# Nanobody variants against a Flavobacterium DinB-like protein

The nanobody covers a patch of helices and adjoining loops on a DinB-like domain-containing protein from Flavobacterium, a surface that mixes charged side chains with aromatic and aliphatic ones. Every structure and outcome described here comes from computation, and none from experiment.

Target sequence: MKTALQENIVNTFKKLNDSLSSFSESELNTVPFEGSWTAAQVIRHLITGCSGYPEMFAGKTEKTIRKPDEKIKDIEALFYDFDIRMEAPEFLIPSNKEYNKNSLTLALLKIEEELLTVSETHDLTLTYLDFELPGFGKFTFYEWINFALIHITRHLRQLDSISKIVQKQ

Starting nanobody (VHH) sequence: EVQLVESGGGLVQPGGSLRLSCAASGFTLSLYYMSWVRQAPGKGLEWIGRIDPFGETDYNPSLKSLVTISRDNSKNTLYLQMNSLRAEDTATYYCARERPAGLDMDYWGQGTTVTVSS

The two are predicted to dock like this:
């Protein structure tokens, strides 16, 4: 369970870092079409939504009486239905500004390290009590890490689409 | 214990500027995502923006106010600079500490009231 999850963390962040690396500074901050986020804004959105897991994992927990991965299918249904237009909560919407490529890279490296560390050092079967996502109930730590990875994977498709537009040959 | 105390509110003329302060105690402010939020009379909460541990700021794109969030780590204090204030900027302004992964706010200040009026 932990080894497979740790491989998934590494593989997911490799794909995200490869995507970020493929954009020049100018391309990263180019609006691909009216009303769209830039690639930098997409990556900033992910950084905001995936930060602070060490603090989360230090929070209140209880023993889980269900399968500890039971809600992963619901998380996938939320993020992988590409026909549903999802709007980020107000405080997860990226700023209307340019972001520095090097700063985004460093933030992603930090988040990956944090997720790997907590996946190794905590009982991932425990249920986190301090927050519940509306409509989904409370997640285990295993489900919260997968929430982060599934969220990233959804946006990798968006980054590929942006890449095709801003990187015309 | 975690505590957030806003100050610097008051009466200001349209077109004026104001800097709000939020003094934090019981935690190191620079280790957390910190937000400003406001509530106009009779309205809901409106997120203004944040500063993250790296010093990166994000702002609500629907706000037309000229705002800047900053902090002074040596004073454990968060700031909101507001310029070109309008009557619709009349509100109670709160600072808040964000829960991990942008889920919600876990601690709020008492708020400071800004009134923009001739």
């Amino acid at each position: 369970m932990k080894t497979a999850l740790q491989e998934n963390i590494v593989n997911t962040f490799k794909k995200l870092n490869d995507s970020l690396s493929s954009f020049s500074e100018s391309e990263l901050n180019t609006v691909p079409f009216e009303g769209s986020w830039t690639a930098a804004q997409v990556i900033r959105h992910l950084i905001t939504g995936c930060s602070g897991y060490p603090e989360m994992f230090a929070g209140k927990t209880e023993k889980t009486i269900r399968k500890p991965d039971e809600k992963i299918k619901d998380i996938e249904a939320l993020f992988y239905d590409f026909d549903i237009r999802m709007e980020a909560p107000e405080f997860l919407i990226p700023s209307n500004k340019e972001y520095n490529k090097n700063s985004l890279t460093l933030a992603l490296l930090k988040i990956e390290e944090e997720l790997l560390t907590v996946s190794e050092t905590h009982d991932l079967t425990l249920t986190y009590l301090d927050f519940e996502l509306p409509g989904f109930g409370k997640f285990t730590f295993y489900e919260w890490i997968n929430f982060a990875l599934i969220h990233i994977t959804r946006h990798l498709r968006q980054l590929d689409s942006i890449s095709k537009i801003v990187q015309k040959q | 214990e975690v505590q957030l105390v806003e100050s610097g509110g008051g009466l200001v003329q349209p077109g004026g500027s104001l800097r709000l302060s939020c003094a934090a105690s019981g935690f190191t402010l620079s280790l957390y995502y910190m937000s400003w939020v406001r509530q106009a009379p009779g309205k809901g909460l409106e997120w203004i923006g944040r500063i993250d541990p790296f010093g990166e700021t994000d702002y609500n794109p629907s706000l037309k106010s000229l705002v800047t969030i900053s902090r002074d780590n040596s004073k454990n204090t968060l700031y909101l600079q507001m310029n070109s204030l309008r009557a619709e900027d009349t509100a109670t302004y709160y600072c808040a500490r964000e829960r991990p992964a942008g889920l919600d706010m876990d601690y709020w200040g008492q708020g400071t009231t800004v009134t923009v009026s001739s």

Residues are numbered sequentially along each chain, not by an antibody scheme. At the start, the binder's CDR1 lies near target Thr48, Ser51 and Glu55. CDR2 meets target Arg44, the loop carrying Lys97 and Tyr99, and the helix carrying Ala107 and Lys110. CDR3 spans target Ser51 to Met56 and reaches Phe131 and Trp144, while the framework rests against target Glu90 and Phe91. The best design so far, initially this one, is the baseline for each round.

## Round 1: Y59W/P100G/G102S

With Y59W/P100G/G102S, computed binding goes down. In the baseline, the backbone of CDR2 Tyr59 hydrogen-bonds to target Ser95. In CDR3, Pro100 lies against target Gly52, Glu55 and Met56, and binder Gly102 grazes target Thr48, Phe91 and Leu92. The variant cannot be placed reliably on the target, so its contacts are unknown, and no single edit can be blamed. The baseline stands.

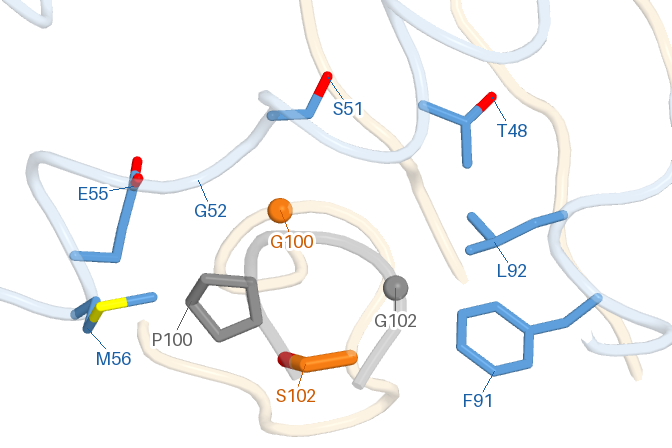
P100G and G102S are shown near target Thr48, Gly52, Glu55, Met56 and Phe91, with old side chains gray, new ones orange and target residues blue. Each close-up shows one of several predicted models, with close polar atoms joined by dashes; the description keeps to bonds found in a majority of the models.

## Round 2: L29I/L31R/E56D

Computed binding goes up with L29I/L31R/E56D. In CDR1, position 29 makes no lasting target contact as either leucine or isoleucine, while Arg31 forms a salt bridge with target Glu55, which leucine only brushes. In CDR2, Asp56 gives up glutamate's salt bridge to target Lys97 and its packing against Arg44 and Tyr99, keeping only a faint touch on Arg44.

Elsewhere, binder Pro61 gains contact with target Asn96 and binder Met105 with target Phe91, while binder Asn60 loses its packing against target Glu90. This round alone cannot apportion the gain. All three edits enter the baseline.

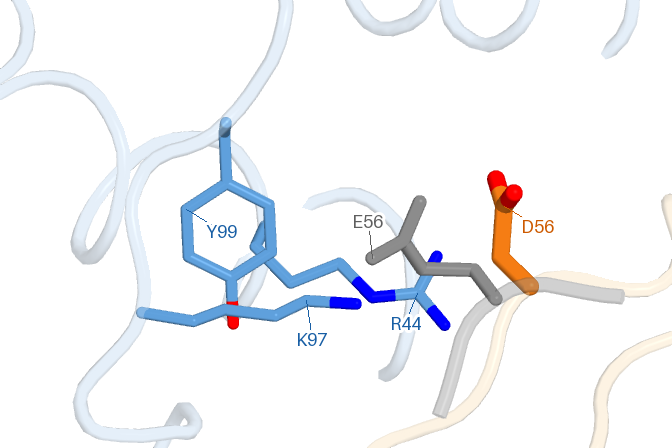
E56D is shown with target Arg44, Lys97 and Tyr99.

## Round 3: F54E

F54E sends computed binding sharply down. The ring of CDR2 Phe54 rests on target Ala107 and Lys110, and the variant has no dependable modelled position. Although glutamate could in principle pair with lysine, the result suggests that this spot prefers a nonpolar face against the alanine methyl and the lysine's hydrocarbon stem. The binder keeps Phe54.

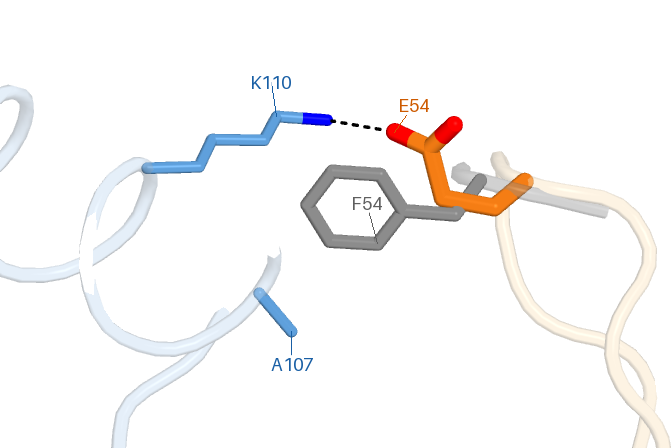
F54E is shown beside target Ala107 and Lys110.

## Round 4: P100Q

After P100Q, computed binding goes far down. CDR3 Pro100 fits against target Gly52, Glu55 and Met56, whereas the glutamine variant yields no trustworthy complex. Proline offers a compact nonpolar ring and restricts the backbone, so a flexible polar replacement may cost both fit and loop shape. The edit is dropped.

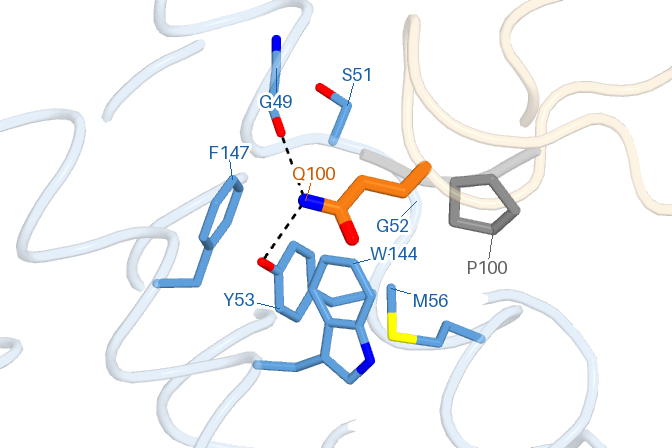
P100Q is shown among target residues including Gly52, Tyr53 and Met56.

## Round 5: D58T

D58T brings computed binding down steeply. CDR2 Asp58 forms a salt bridge with target Arg44 and a hydrogen bond with target Tyr99. The variant's placement is uncertain, but neutral threonine cannot replace the charge pair, which is a likely reason for the loss. Asp58 stays in the baseline.

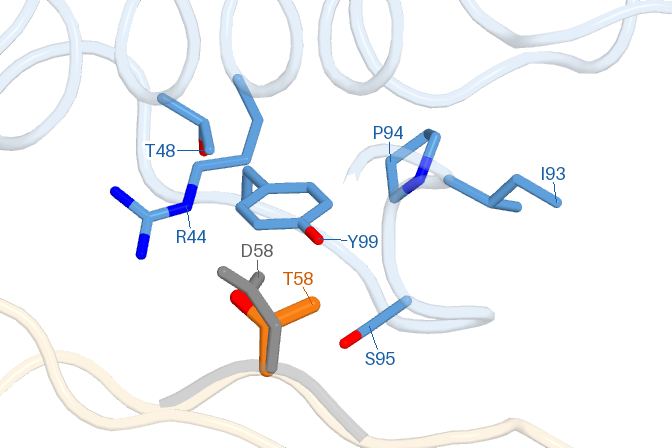
D58T, laid onto the earlier design's pose, is shown with target Arg44, Ser95 and Tyr99.

## Round 6: A101G

Computed binding drops a long way with A101G. In the baseline, CDR3 Ala101 shares a backbone-to-backbone hydrogen bond with target Ser51 and sits against target Tyr53. No reliable arrangement emerges for the variant. Glycine could still make that bond, so the missing methyl group or the added flexibility is the more plausible cause. Alanine is retained.

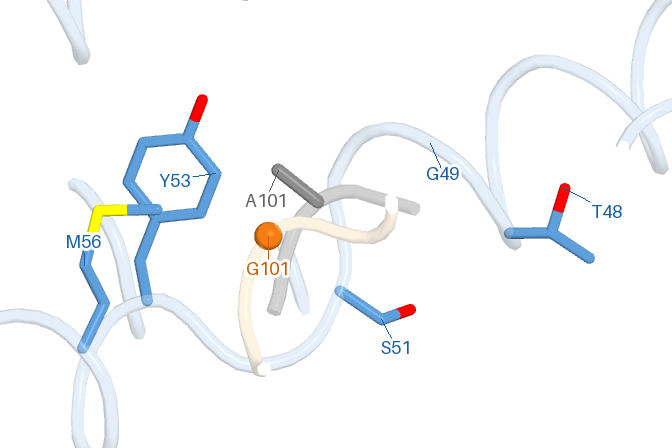
A101G is shown near target Ser51, Tyr53 and Met56.

## Round 7: F54W/D56Y/L103M

The combination F54W/D56Y/L103M takes computed binding far down. Beforehand, binder Phe54 contacts target Ala107 and Lys110, binder Asp56 skims target Arg44, and CDR3 Leu103 nestles against target Phe131 and Trp144. Two larger aromatics might crowd CDR2, or methionine might fit the aromatic patch less well. With no credible model of the new contacts and three simultaneous edits, the cause stays open. None is carried forward.

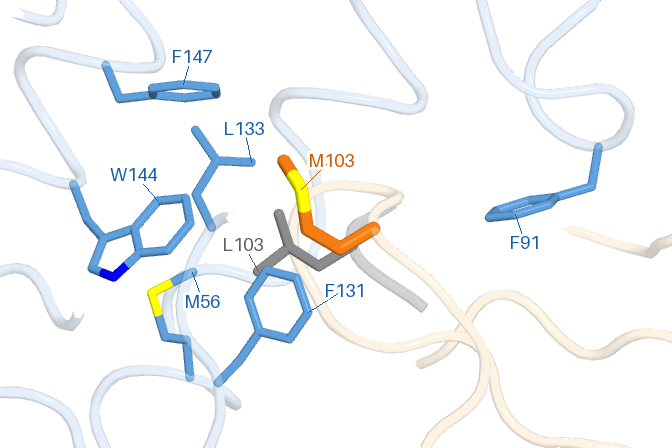
L103M is shown with target residues including Phe131, Leu133 and Trp144.

## Round 8: Y32G

Y32G lowers computed binding by a large margin. CDR1 Tyr32 leans on target Glu55 in the baseline, and the glycine variant cannot be positioned with confidence. Removing the ring takes away that packing surface and may also loosen the loop. The baseline is unchanged.

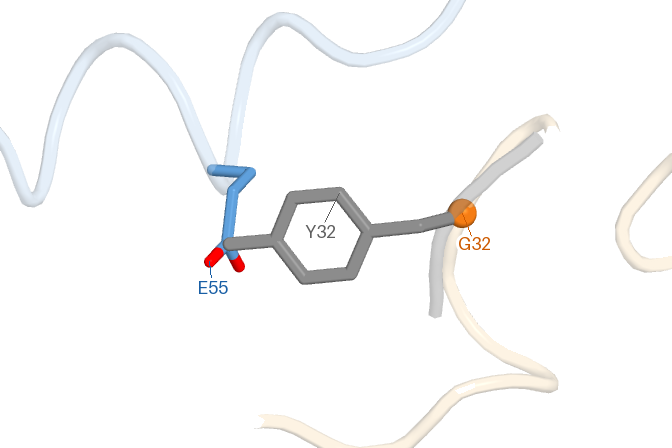
Y32G is shown next to target Glu55.

## Round 9: D56E

With D56E, computed binding goes up strongly. Where binder Asp56 only grazes target Arg44, glutamate lies against it and regains the salt bridge with target Lys97. The extra methylene probably supplies the necessary reach.

The edit joins the baseline and restores the starting residue. It also implies that the gain in round 2 comes from L29I/L31R, in spite of the shortened acid.

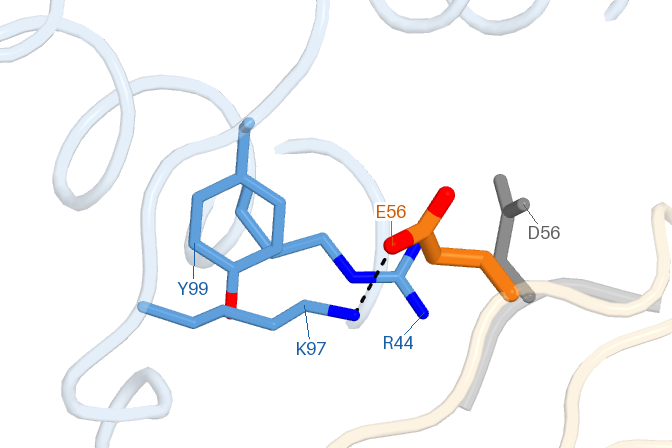
D56E is shown with target Arg44, Lys97 and Tyr99.

## Round 10: E98Y

Computed binding goes down with E98Y. CDR3 Glu98 has only marginal contact with target Phe91, whereas tyrosine packs against that residue and hydrogen-bonds to its backbone. Binder Asp58 gains contact with target Ser95. Binder Arg50 gains a hydrogen bond to the backbone of target Ile93, but also comes close to target Arg44. Repulsion between the arginines, or loss of the glutamate's charge, may outweigh the added contacts. The edit is not kept.

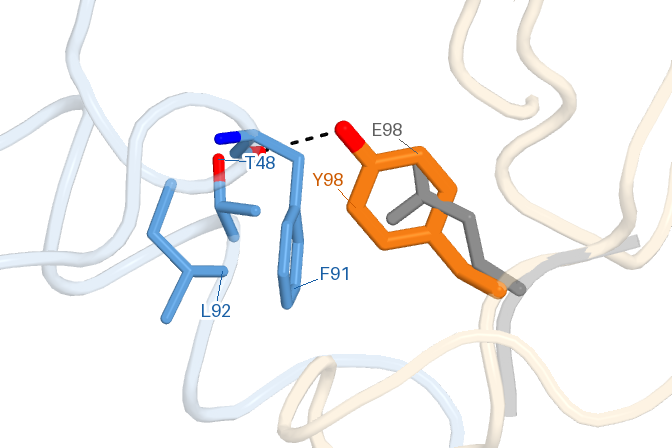
E98Y is shown near target Thr48, Phe91 and Leu92.

## Round 11: E98D

E98D pushes computed binding far down. The variant keeps the negative charge but has no reliable placement, and the slight contact of binder Glu98 with target Phe91 does not explain so large a loss. Since tyrosine also does worse, glutamate may help to support the shape of CDR3. It remains in the baseline.

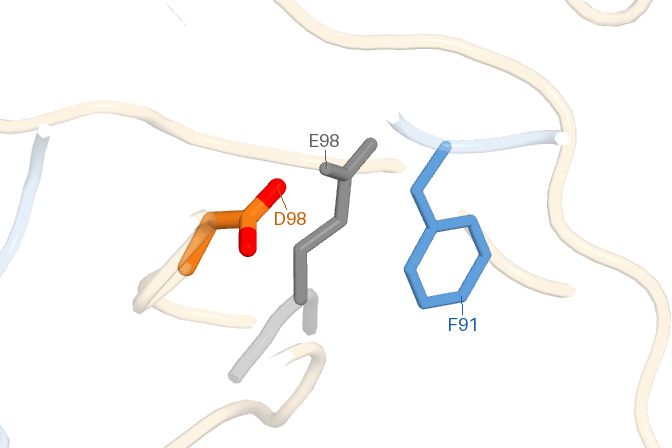
E98D is shown beside target Phe91.

## Round 12: P100Q

P100Q, now made in the baseline carrying Glu56, again drives computed binding sharply down. The proline that contacts target Gly52, Glu55 and Met56 is gone, and the complex is once more too uncertain to interpret. The restored CDR2 salt bridge evidently does not compensate, and binder Pro100 stays.

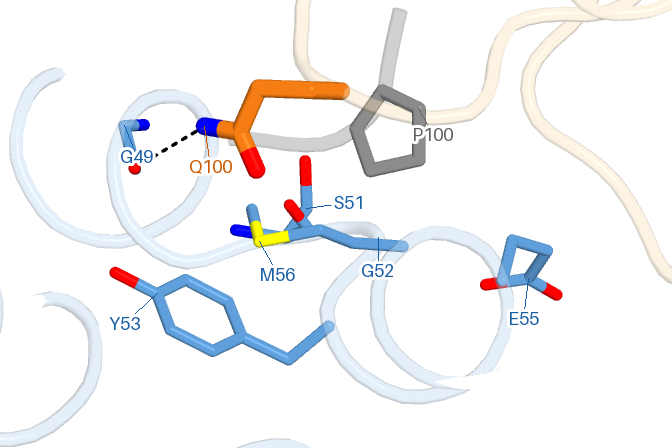
P100Q is shown with target residues including Gly52, Glu55 and Met56.

## Round 13: Y33F

Y33F moves computed binding up. CDR1 Tyr33 lies against target Thr48 and Ser51 and hydrogen-bonds to the serine. Phenylalanine keeps the packing without the bond. The ring therefore seems to be the useful part, and the hydroxyl may cost more to strip of water than its hydrogen bond repays. Phe33 becomes part of the baseline.

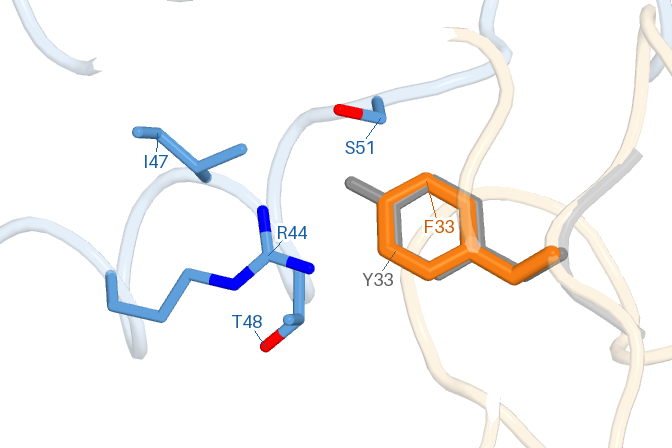
Y33F is shown with target Arg44, Ile47, Thr48 and Ser51.

## Round 14: E56L

Computed binding goes down heavily with E56L. Binder Leu56 still contacts target Arg44, but loses the salt bridge to target Lys97 and the packing against Tyr99. The backbone hydrogen bond from binder Tyr59 to target Ser95 also disappears, as does the contact of binder Ala101 with target Tyr53.

New packing of binder Arg31 against target Glu55 and a hydrogen bond from binder Thr57 to target Lys97 do not make up the difference. Taken with aspartate, this suggests that position 56 needs both charge and length. Glutamate is retained.

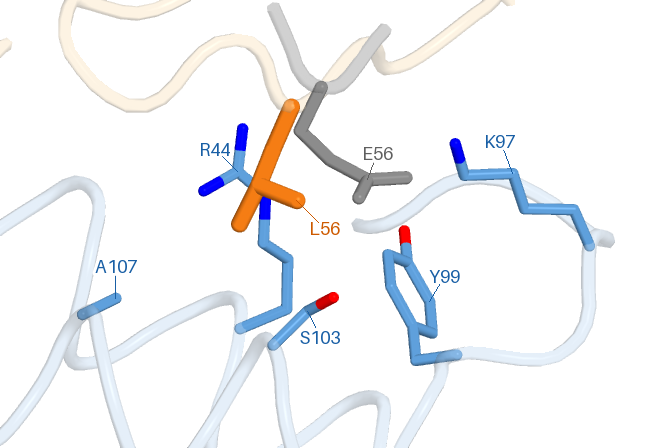
E56L is shown among target residues including Arg44, Lys97 and Tyr99.

## Round 15: R31N

R31N leaves computed binding about level. The salt bridge from CDR1 Arg31 to target Glu55 gives way to a glancing contact, so this pair appears to add little, perhaps because water competes for both charges. The gain in round 2 therefore cannot simply be credited to that bridge. The baseline keeps arginine.

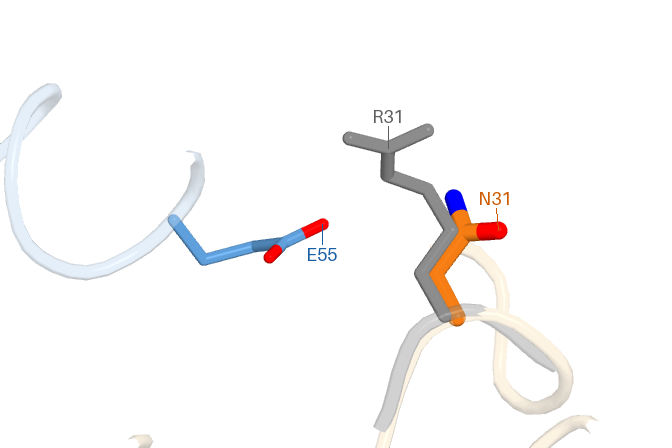
R31N is shown next to target Glu55.

## The resulting design

The best design overall is that of round 13, which differs from the start by L29I/L31R/Y33F. Its computed binding is far above that of the start, and its interface is predicted with moderate confidence.

Final nanobody sequence: EVQLVESGGGLVQPGGSLRLSCAASGFTISRYFMSWVRQAPGKGLEWIGRIDPFGETDYNPSLKSLVTISRDNSKNTLYLQMNSLRAEDTATYYCARERPAGLDMDYWGQGTTVTVSS

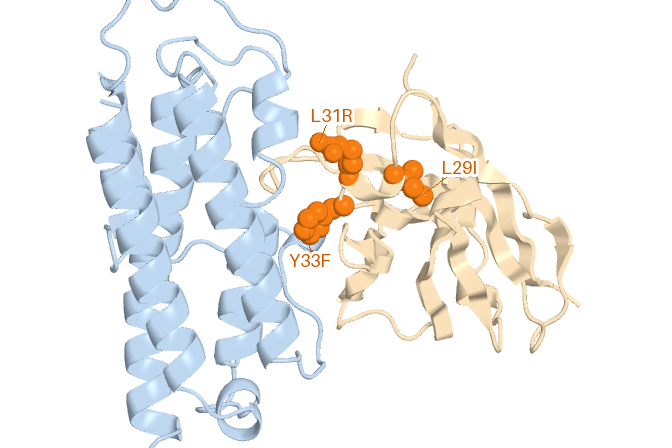
The whole final complex is shown with the target pale blue, the binder pale orange and the side chains that differ from the start as orange spheres.

## What this target wants from a binder

In CDR2, the predictions favor acids facing the target's basic residues: Asp58 for target Arg44, and a full-length Glu56 for target Lys97. Binder Asp52 also pairs with target Arg44, though it is never varied. Against target Ala107 and Lys110, they favor the nonpolar ring of binder Phe54.

Along target Thr48 to Met56, the preferred binder residues are aromatic in CDR1 (Tyr32 and Phe33) and compact in CDR3 (Pro100 and Ala101). Binder position 31 accepts arginine or asparagine, while position 98 does best as glutamate despite little direct contact. Binder Leu103 covers target Phe131 and Trp144, and framework Trp47 covers target Glu90 and Phe91, but neither is tested alone.

The predictions argue against shortening the binder's glutamates at 56 and 98, removing the charge at 56 or 58, placing an acid at 54, replacing Pro100, or cutting Tyr32 or Ala101 back to glycine. They do not consistently reward extra polar contacts: Tyr98 adds a hydrogen bond and computed binding goes down, while Phe33 gives one up and it rises.